# Tuning a nanobody against a Cellvibrio DUF2442 protein

The target is a DUF2442 domain-containing protein from Cellvibrio sp. PSBB006.

Target sequence: MPELSVKKAKHIKSHILDIEFSDGEHRLVDFAPFIFSVGHPDYERYKSESGFLTFKIEDGNLNWDDYTMIFPVEDLYSGKLAR

Starting nanobody, numbered sequentially along the chain: EVQLVESGGGLVQAGGSLRLSCAASGFDFRILLATWYRQAPGKEREWVAAIYRPGPTVYADSVKGRFTISRDNSKNTVYLQMNSLKPEDTAVYYCNVLVKRPGRPVKQYWGQGTQVTVSS

This is the structural model for those sequences.
């Protein structure tokens, strides 16, 4: 099976993205549980929607601020983000 | 290409300690995120601990206070120090890394797993 990758991401509300993957599937992923629990100063900006929405889709994944925040694509697909 | 070698597993009595290592080798890369997962027979794989590029670490509730993830960038190695081990920690432990190489997409690598068995 080809390697799974992120193709598109649409903001739904708050910290929820509708992510389209390379296999054509869509997943709603809520990033708030991670963002509000990680407790590190470098992640505080992501608590606001404006900070959260600064991500870019690069090379098949979601990249926040030169990989300050990044998740395995498989975790995005399953919705089971490490927190 | 990057290759991962996991080591440090084995048989230990309850209350004991083990230190798992996940050594990444290759040319001109950096590790962006390292995660330990585990899977016991007949159960779903679960995440255990992660260390992110800026340095923060996160842990599953079942291991907080007992396990410590760390990394040594000079050796491209990620560690999981496991203290106060319990029989329920018995599983195959897998290392997963997200890797960036110049001019290349971010890529995920999995180790082959190392068995940890905790006897009562």
């Amino acid at each position: 099976m080809p390697e799974l990758s992120v193709k598109k991401a649409k903001h739904i509300k708050s910290h929820i993205l509708d992510i389209e993957f390379s296999d054509g599937e869509h997943r709603l992923v809520d990033f708030a549980p991670f963002i509000f629990s990680v407790g590190h100063p470098d992640y505080e900006r992501y608590k606001s929607e404006s900070g959260f929405l600064t991500f870019k889709i690069e090379d098949g994944n979601l990249n926040w601020d030169d990989y300050t925040m990044i998740f395995p694509v498989e975790d995005l697909y399953s919705g089971k983000l490490a927190r | 290409e990057v290759q991962l070698v996991e080591s440090g597993g084995g048989l230990v009595q309850a209350g004991g300690s083990l230190r798992l290592s996940c050594a990444a080798s290759g040319f001109d890369f950096r590790i962006l995120l390292a995660t330990w997962y585990r899977q016991a027979p007949g159960k779903e794989r679960e995440w255990v601990a992660a260390i992110y590029r800026p340095g923060p670490t996160v842990y599953a509730d079942s291991v907080k206070g007992r396990f410590t993830i760390s990394r040594d960038n000079s050796k491209n190695t990620v560690y999981l120090q496991m203290n106060s081990l319990k029989p329920e920690d018995t599983a195959v432990y897998y290392c997963n890394v997200l890797v960036k190489r110049p001019g290349r997409p971010v890529k995920q690598y999995w180790g082959q797993g190392t068995q940890v068995t905790v006897s009562s």

Nothing here is measured in a lab: every structure and every effect on binding is a computed prediction.

## CDR1 and CDR2 along the target's 66–72 stretch

The first variant is R53K. In the binder's CDR2, R53 hydrogen bonds to target T68 and the backbone of D66, and lies against Y67. R53K probably makes no difference to predicted binding. Lysine keeps only the backbone bond, and the pose shifts, bringing binder Y52 against target Y43 and binder R104 into a salt bridge with target E3. These gains may offset the losses. The starting design remains the incumbent, the best so far.

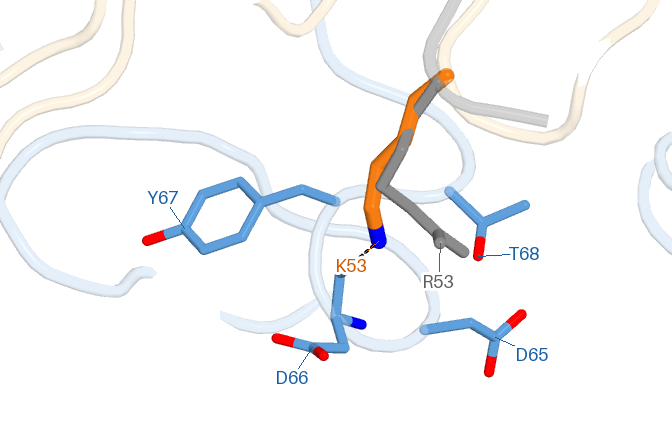
R53K near target D65, D66, Y67 and T68, with the old side chain in gray, the new one in orange and target residues in blue. These views use one predicted model apiece and draw its polar contacts as dashes; only those that persist from model to model count as bonds in the text.

Next is L33I in CDR1, where leucine rests on target I70, F71 and P72. The change is predicted to be binding-neutral and is not kept. Isoleucine branches closer to the backbone and reaches only I70, and the bond from binder Y37 to target D75 also disappears. Full coverage of this patch seems dispensable here.

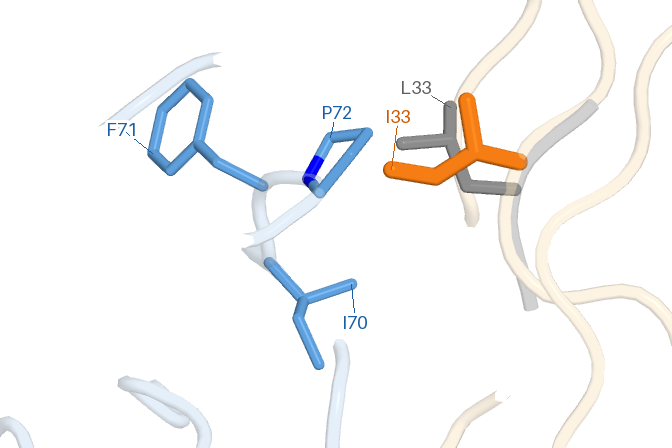
L33I beside target I70, F71 and P72.

R53Y puts an aromatic ring in place of the arginine that meets target D66, Y67 and T68. Here too, predicted binding is unaffected, and the incumbent stays. Tyrosine only grazes D66 and Y67, while binder Y52, P56 and V58 find new contacts with target Y43, D42 and V38, respectively. The rest of CDR2 seems able to compensate in this design.

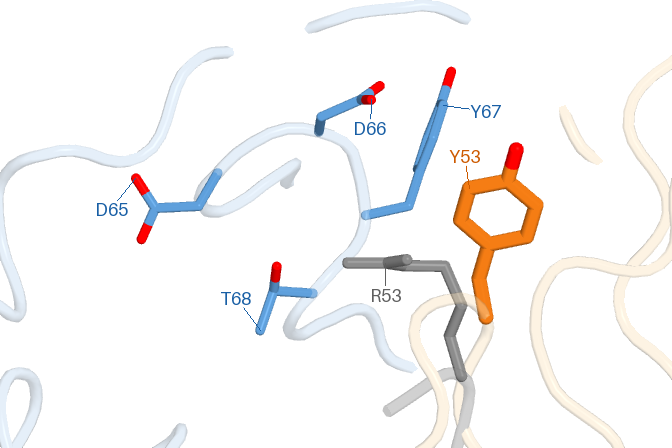
R53Y beside target D65, D66, Y67 and T68.

## The CDR2 flank and the tip of CDR3

R30K+V58Y alters two separate sites. R30 in CDR1 forms a salt bridge with target D66, and V58 in CDR2 sits against target A82 and R83. With this pair, the modelled binder may well bind less avidly, so it is dropped. No reliable pose emerges, leaving no contacts to interpret. Tyrosine might be too bulky at 58, but neither change is tested alone.

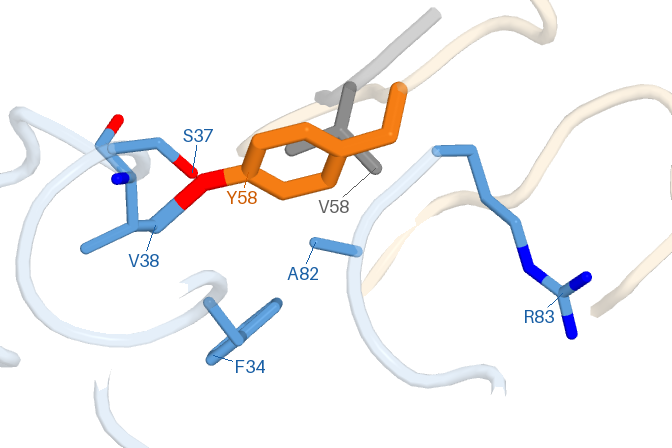
V58Y with target F34, S37, V38, A82 and R83.

Y52M replaces a CDR2 ring that touches target F34 with a flexible, nonpolar chain. The predicted verdict on binding is steady, and Y52 stays. Methionine meets target Y43 instead of F34, plausibly trading one hydrophobic contact for another of similar worth.

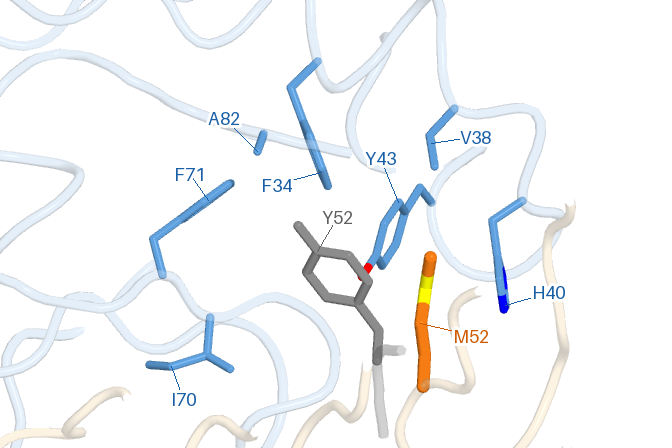
Y52M among target F34, V38, H40, Y43, I70, F71 and A82.

R104K changes a CDR3 residue that only brushes target D59. It probably makes no difference to computed binding and is not adopted. Lysine is just as peripheral and carries the same charge, which likely explains the result. The bond from binder Q108 to target E74 is lost at no evident cost.

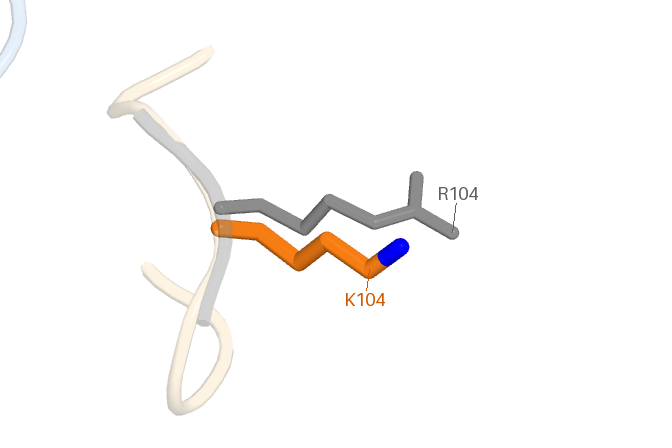
R104K, with no target residue close enough to be drawn.

P54Y+P105G removes two prolines. P54 in CDR2 nestles against target D42, Y43 and T68, and P105 in CDR3 rests on target D59. The pair is binding-neutral in the prediction, so both prolines remain. Y54 touches only T68, and G105 hardly reaches D59. Binder R53 loses its bond to T68 but takes over the D66 salt bridge from R30. The contacts do not make clear why the thinner packing costs so little.

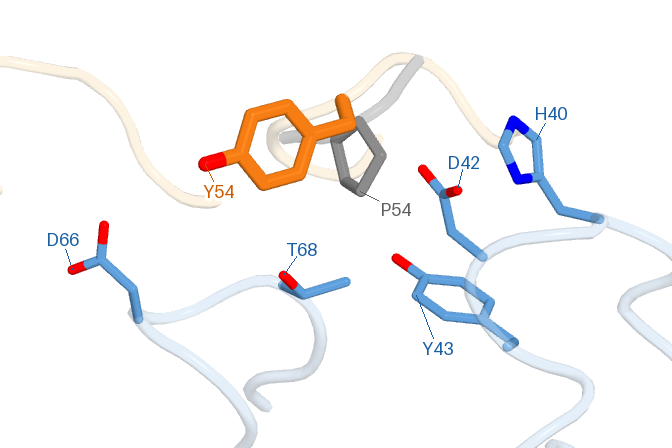
P54Y beside target H40, D42, Y43, D66 and T68.

V58D puts a negative charge where valine touches target A82 and R83. Predicted binding improves, and this variant becomes the incumbent. D58 forms a salt bridge with R83, and the pose shifts so that binder Y52 lies against target H40 and Y43. The bridge from binder R30 to target D66 and the bond from binder Y37 to target D75 are lost. Pairing with the arginine is a plausible source of the gain, though the new pose may contribute too.

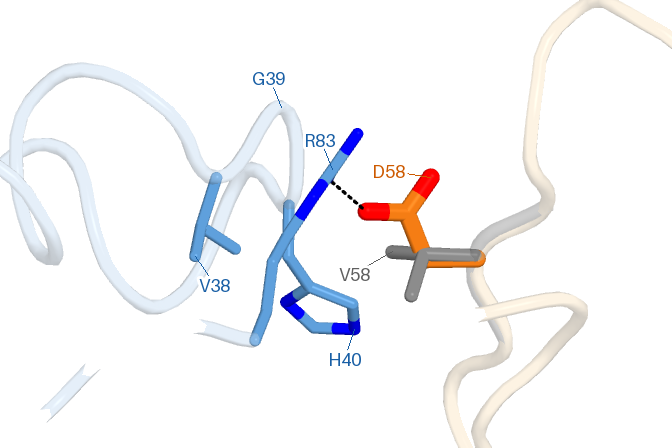
V58D with target V38, G39, H40 and R83, the old binder overlaid on the new pose.

## CDR3 and the target's acidic residues

K100W replaces a CDR3 lysine that forms a salt bridge with target D59 and lies along Y67. With tryptophan there, the binder is expected to bind less avidly, and the change is rejected. W100 both packs against Y67 and hydrogen bonds to it, but the D59 bridge is gone. Lysine probably suits this spot because it does two jobs, offering a nonpolar stem to the ring and a charged tip to the acid.

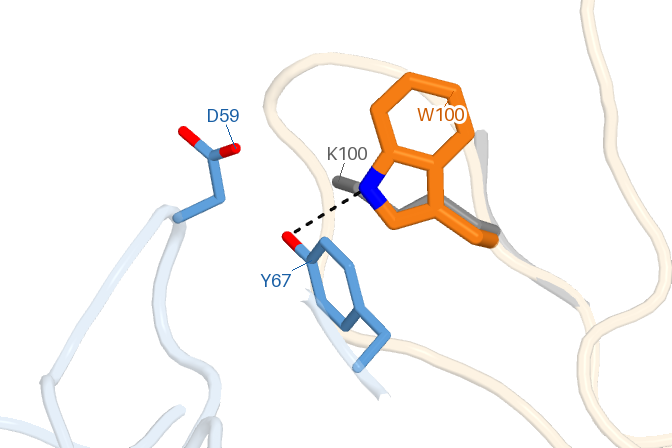
K100W beside target D59 and Y67.

Y52V+L98K shrinks the CDR2 residue now touching target H40 and Y43, and adds charge at a CDR3 position covering target I70 and P72. The computed verdict is steady, and neither change is carried forward. V52 scarcely reaches Y43. K98 leaves I70, keeps P72 and hydrogen bonds to the backbone of target R83, which also gains contacts with binder L33, Y37 and D58. The closer grip on the end of the target chain may balance the lost packing.

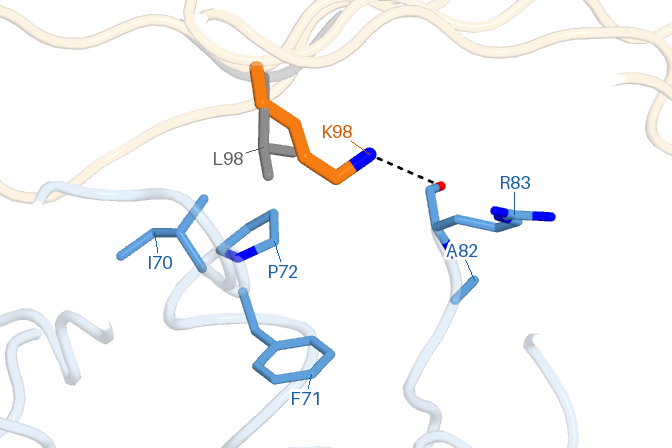
L98K with target I70, F71, P72, A82 and R83.

Q108R lengthens and charges a CDR3 residue that, in the incumbent, rests on target P72. It probably improves binding, by the prediction, and joins V58D in the new incumbent. Arginine keeps the P72 contact and adds a salt bridge to target D75, with no other contacts changing. A positive charge at this acidic helix, added without sacrificing packing, is the likely reason.

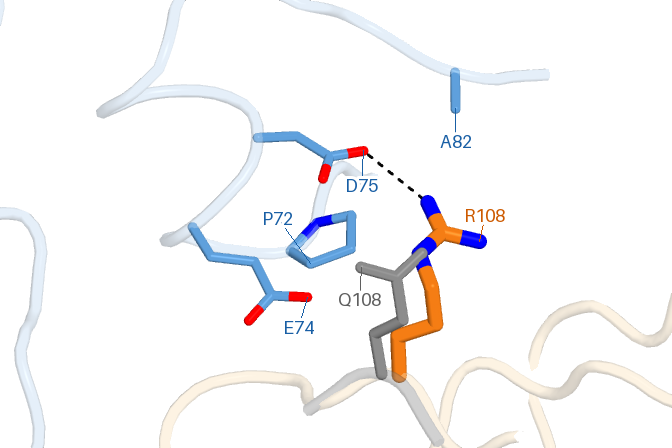
Q108R beside target P72, E74, D75 and A82.

R101L removes a CDR3 arginine that forms a salt bridge with target E3. The change is predicted to be neutral for binding, so R101 stays. Leucine finds no consistent partner, but binder G103 gains a backbone hydrogen bond with target D59, and binder V106 settles on target Y67. Either these compensate or the E3 bridge is worth little, as exposed charge pairs often are.

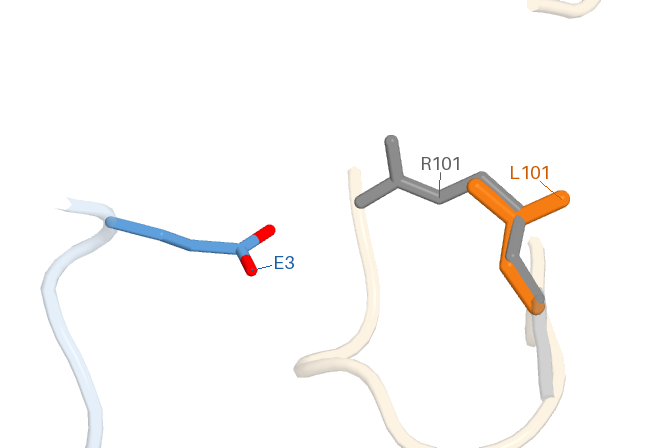
R101L near target E3.

## CDR2 and CDR1 around the target's aromatic residues

P56V+D58V changes two CDR2 positions: P56, which touches target H40, and D58, which pairs with target R83 and here returns to its starting valine. Modelled binding improves, making this the incumbent. V56 contacts both H40 and Y43, while V58 only skims target F34, V38 and A82. The pose shifts again, restoring contacts from binder L32, L33 and W47 to target I70, P72 and A82, respectively, and breaking the bridges to target E3.

Better hydrophobic seating may outweigh the lost charge pairs, although neither change can be credited alone. The earlier benefit of D58 seems to depend on its surroundings.

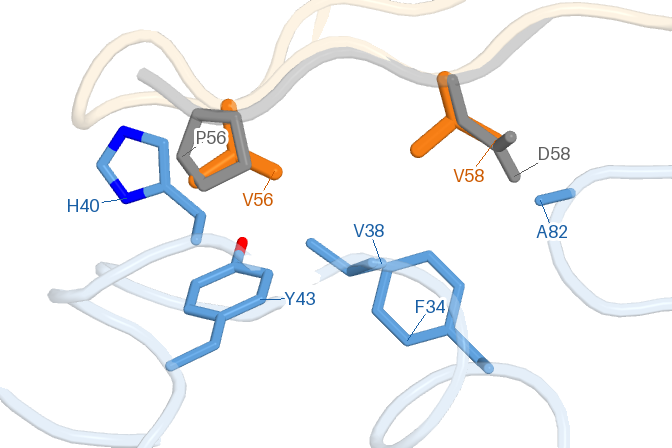
P56V+D58V with target F34, V38, H40, Y43 and A82, the old binder overlaid on the new pose.

R53K now gets a second test, in the current incumbent. As at the start, R53 bonds to target T68 and the D66 backbone and lies against Y67. With lysine, the binder is predicted to bind far less avidly, and arginine stays. K53 abandons that loop for target H40 and a salt bridge with D42. Binder P54 comes away from target D42 and T68, and binder R108 from target P72.

Lysine and tyrosine were both tolerated here in the starting design, so arginine is not always essential. This version of the interface may rely more on it to hold CDR2 in place.

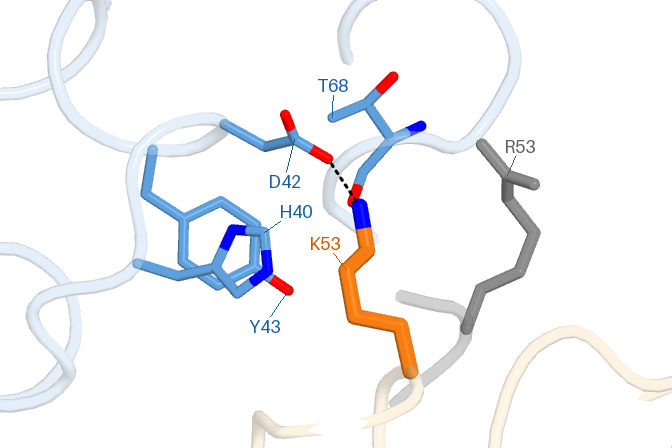
R53K with target H40, D42, Y43 and T68, the old binder overlaid on the new pose.

L32F enlarges a CDR1 leucine that touches target Y67 and I70. The predicted verdict is much worse binding, and the change is discarded. Phenylalanine keeps Y67 but loses I70. The pose shifts, pulling binder L33 off target P72 and binder W47 off target A82, and new contacts elsewhere do not make up for it. The rigid ring probably fits poorly where leucine can reach both partners.

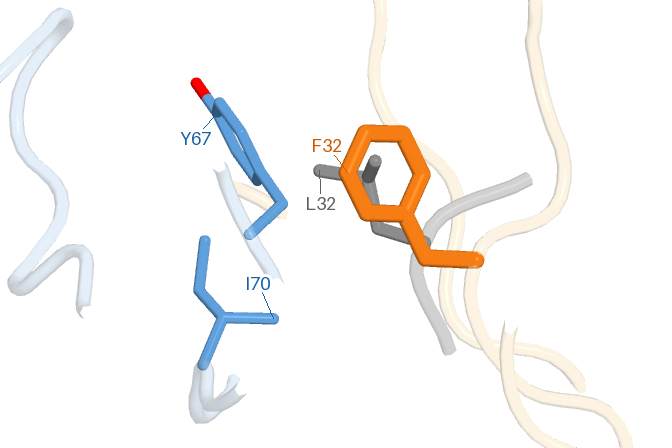
L32F beside target Y67 and I70.

R30N+Y52F removes the charge from R30, which in the incumbent pairs with target D66, and the hydroxyl from Y52, which touches target F34 and Y43. The pair probably improves computed binding and is kept. N30 has no lasting target contact, but binder R53 takes up the D66 salt bridge while giving up its bond to target T68. F52 keeps F34 and Y43 and also reaches target F71. A fully nonpolar ring may sit better in this aromatic cluster, or the handover at D66 may help; the variant cannot separate the two.

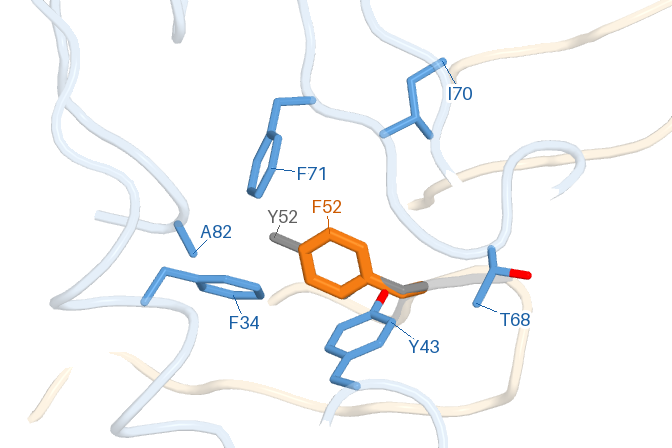
Y52F among target F34, Y43, T68, I70, F71 and A82.

## What this target wants

That last variant is the best overall. It differs from the start by R30N+Y52F+P56V+Q108R and is predicted to bind far better, with a confidently modelled interface.

Final sequence: EVQLVESGGGLVQAGGSLRLSCAASGFDFNILLATWYRQAPGKEREWVAAIFRPGVTVYADSVKGRFTISRDNSKNTVYLQMNSLKPEDTAVYYCNVLVKRPGRPVKRYWGQGTQVTVSS

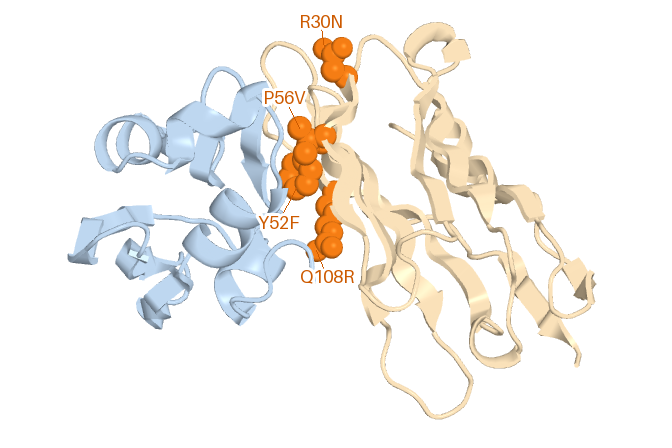
The final complex, with the target in pale blue, the binder in pale orange and side chains that differ from the start as orange spheres.

The predictions favor a broad hydrophobic contact built from side chains of moderate size. Binder L32, L33, L98 and V106 together cover target Y67, I70 and P72. In CDR2, F52 meets target F34, Y43 and F71, flanked by P54 and V56 around target Y43, while framework W47 rests on target A82 and R83. Position 52 accepts several side chains, and the best design uses phenylalanine there and valine at 56, though each arrived with a second change.

Around this patch, the predictions favor long, positive side chains that pack as well as pair: binder R53 at target D66 and Y67, K100 at target D59 and Y67, and R108 at target P72 and the nearby acids (D75 at first, E74 in the final model). Binder positions 101 and 104 look less important, and 30 can go uncharged, at least alongside F52. An acid at 58 helps in one setting, but the best design does without it.

The predictions argue against phenylalanine at 32, tryptophan at 100, the R30K+V58Y pair and, in the later interface, lysine at 53. A change that looks harmless in one design needs checking again once the rest of the binder has changed.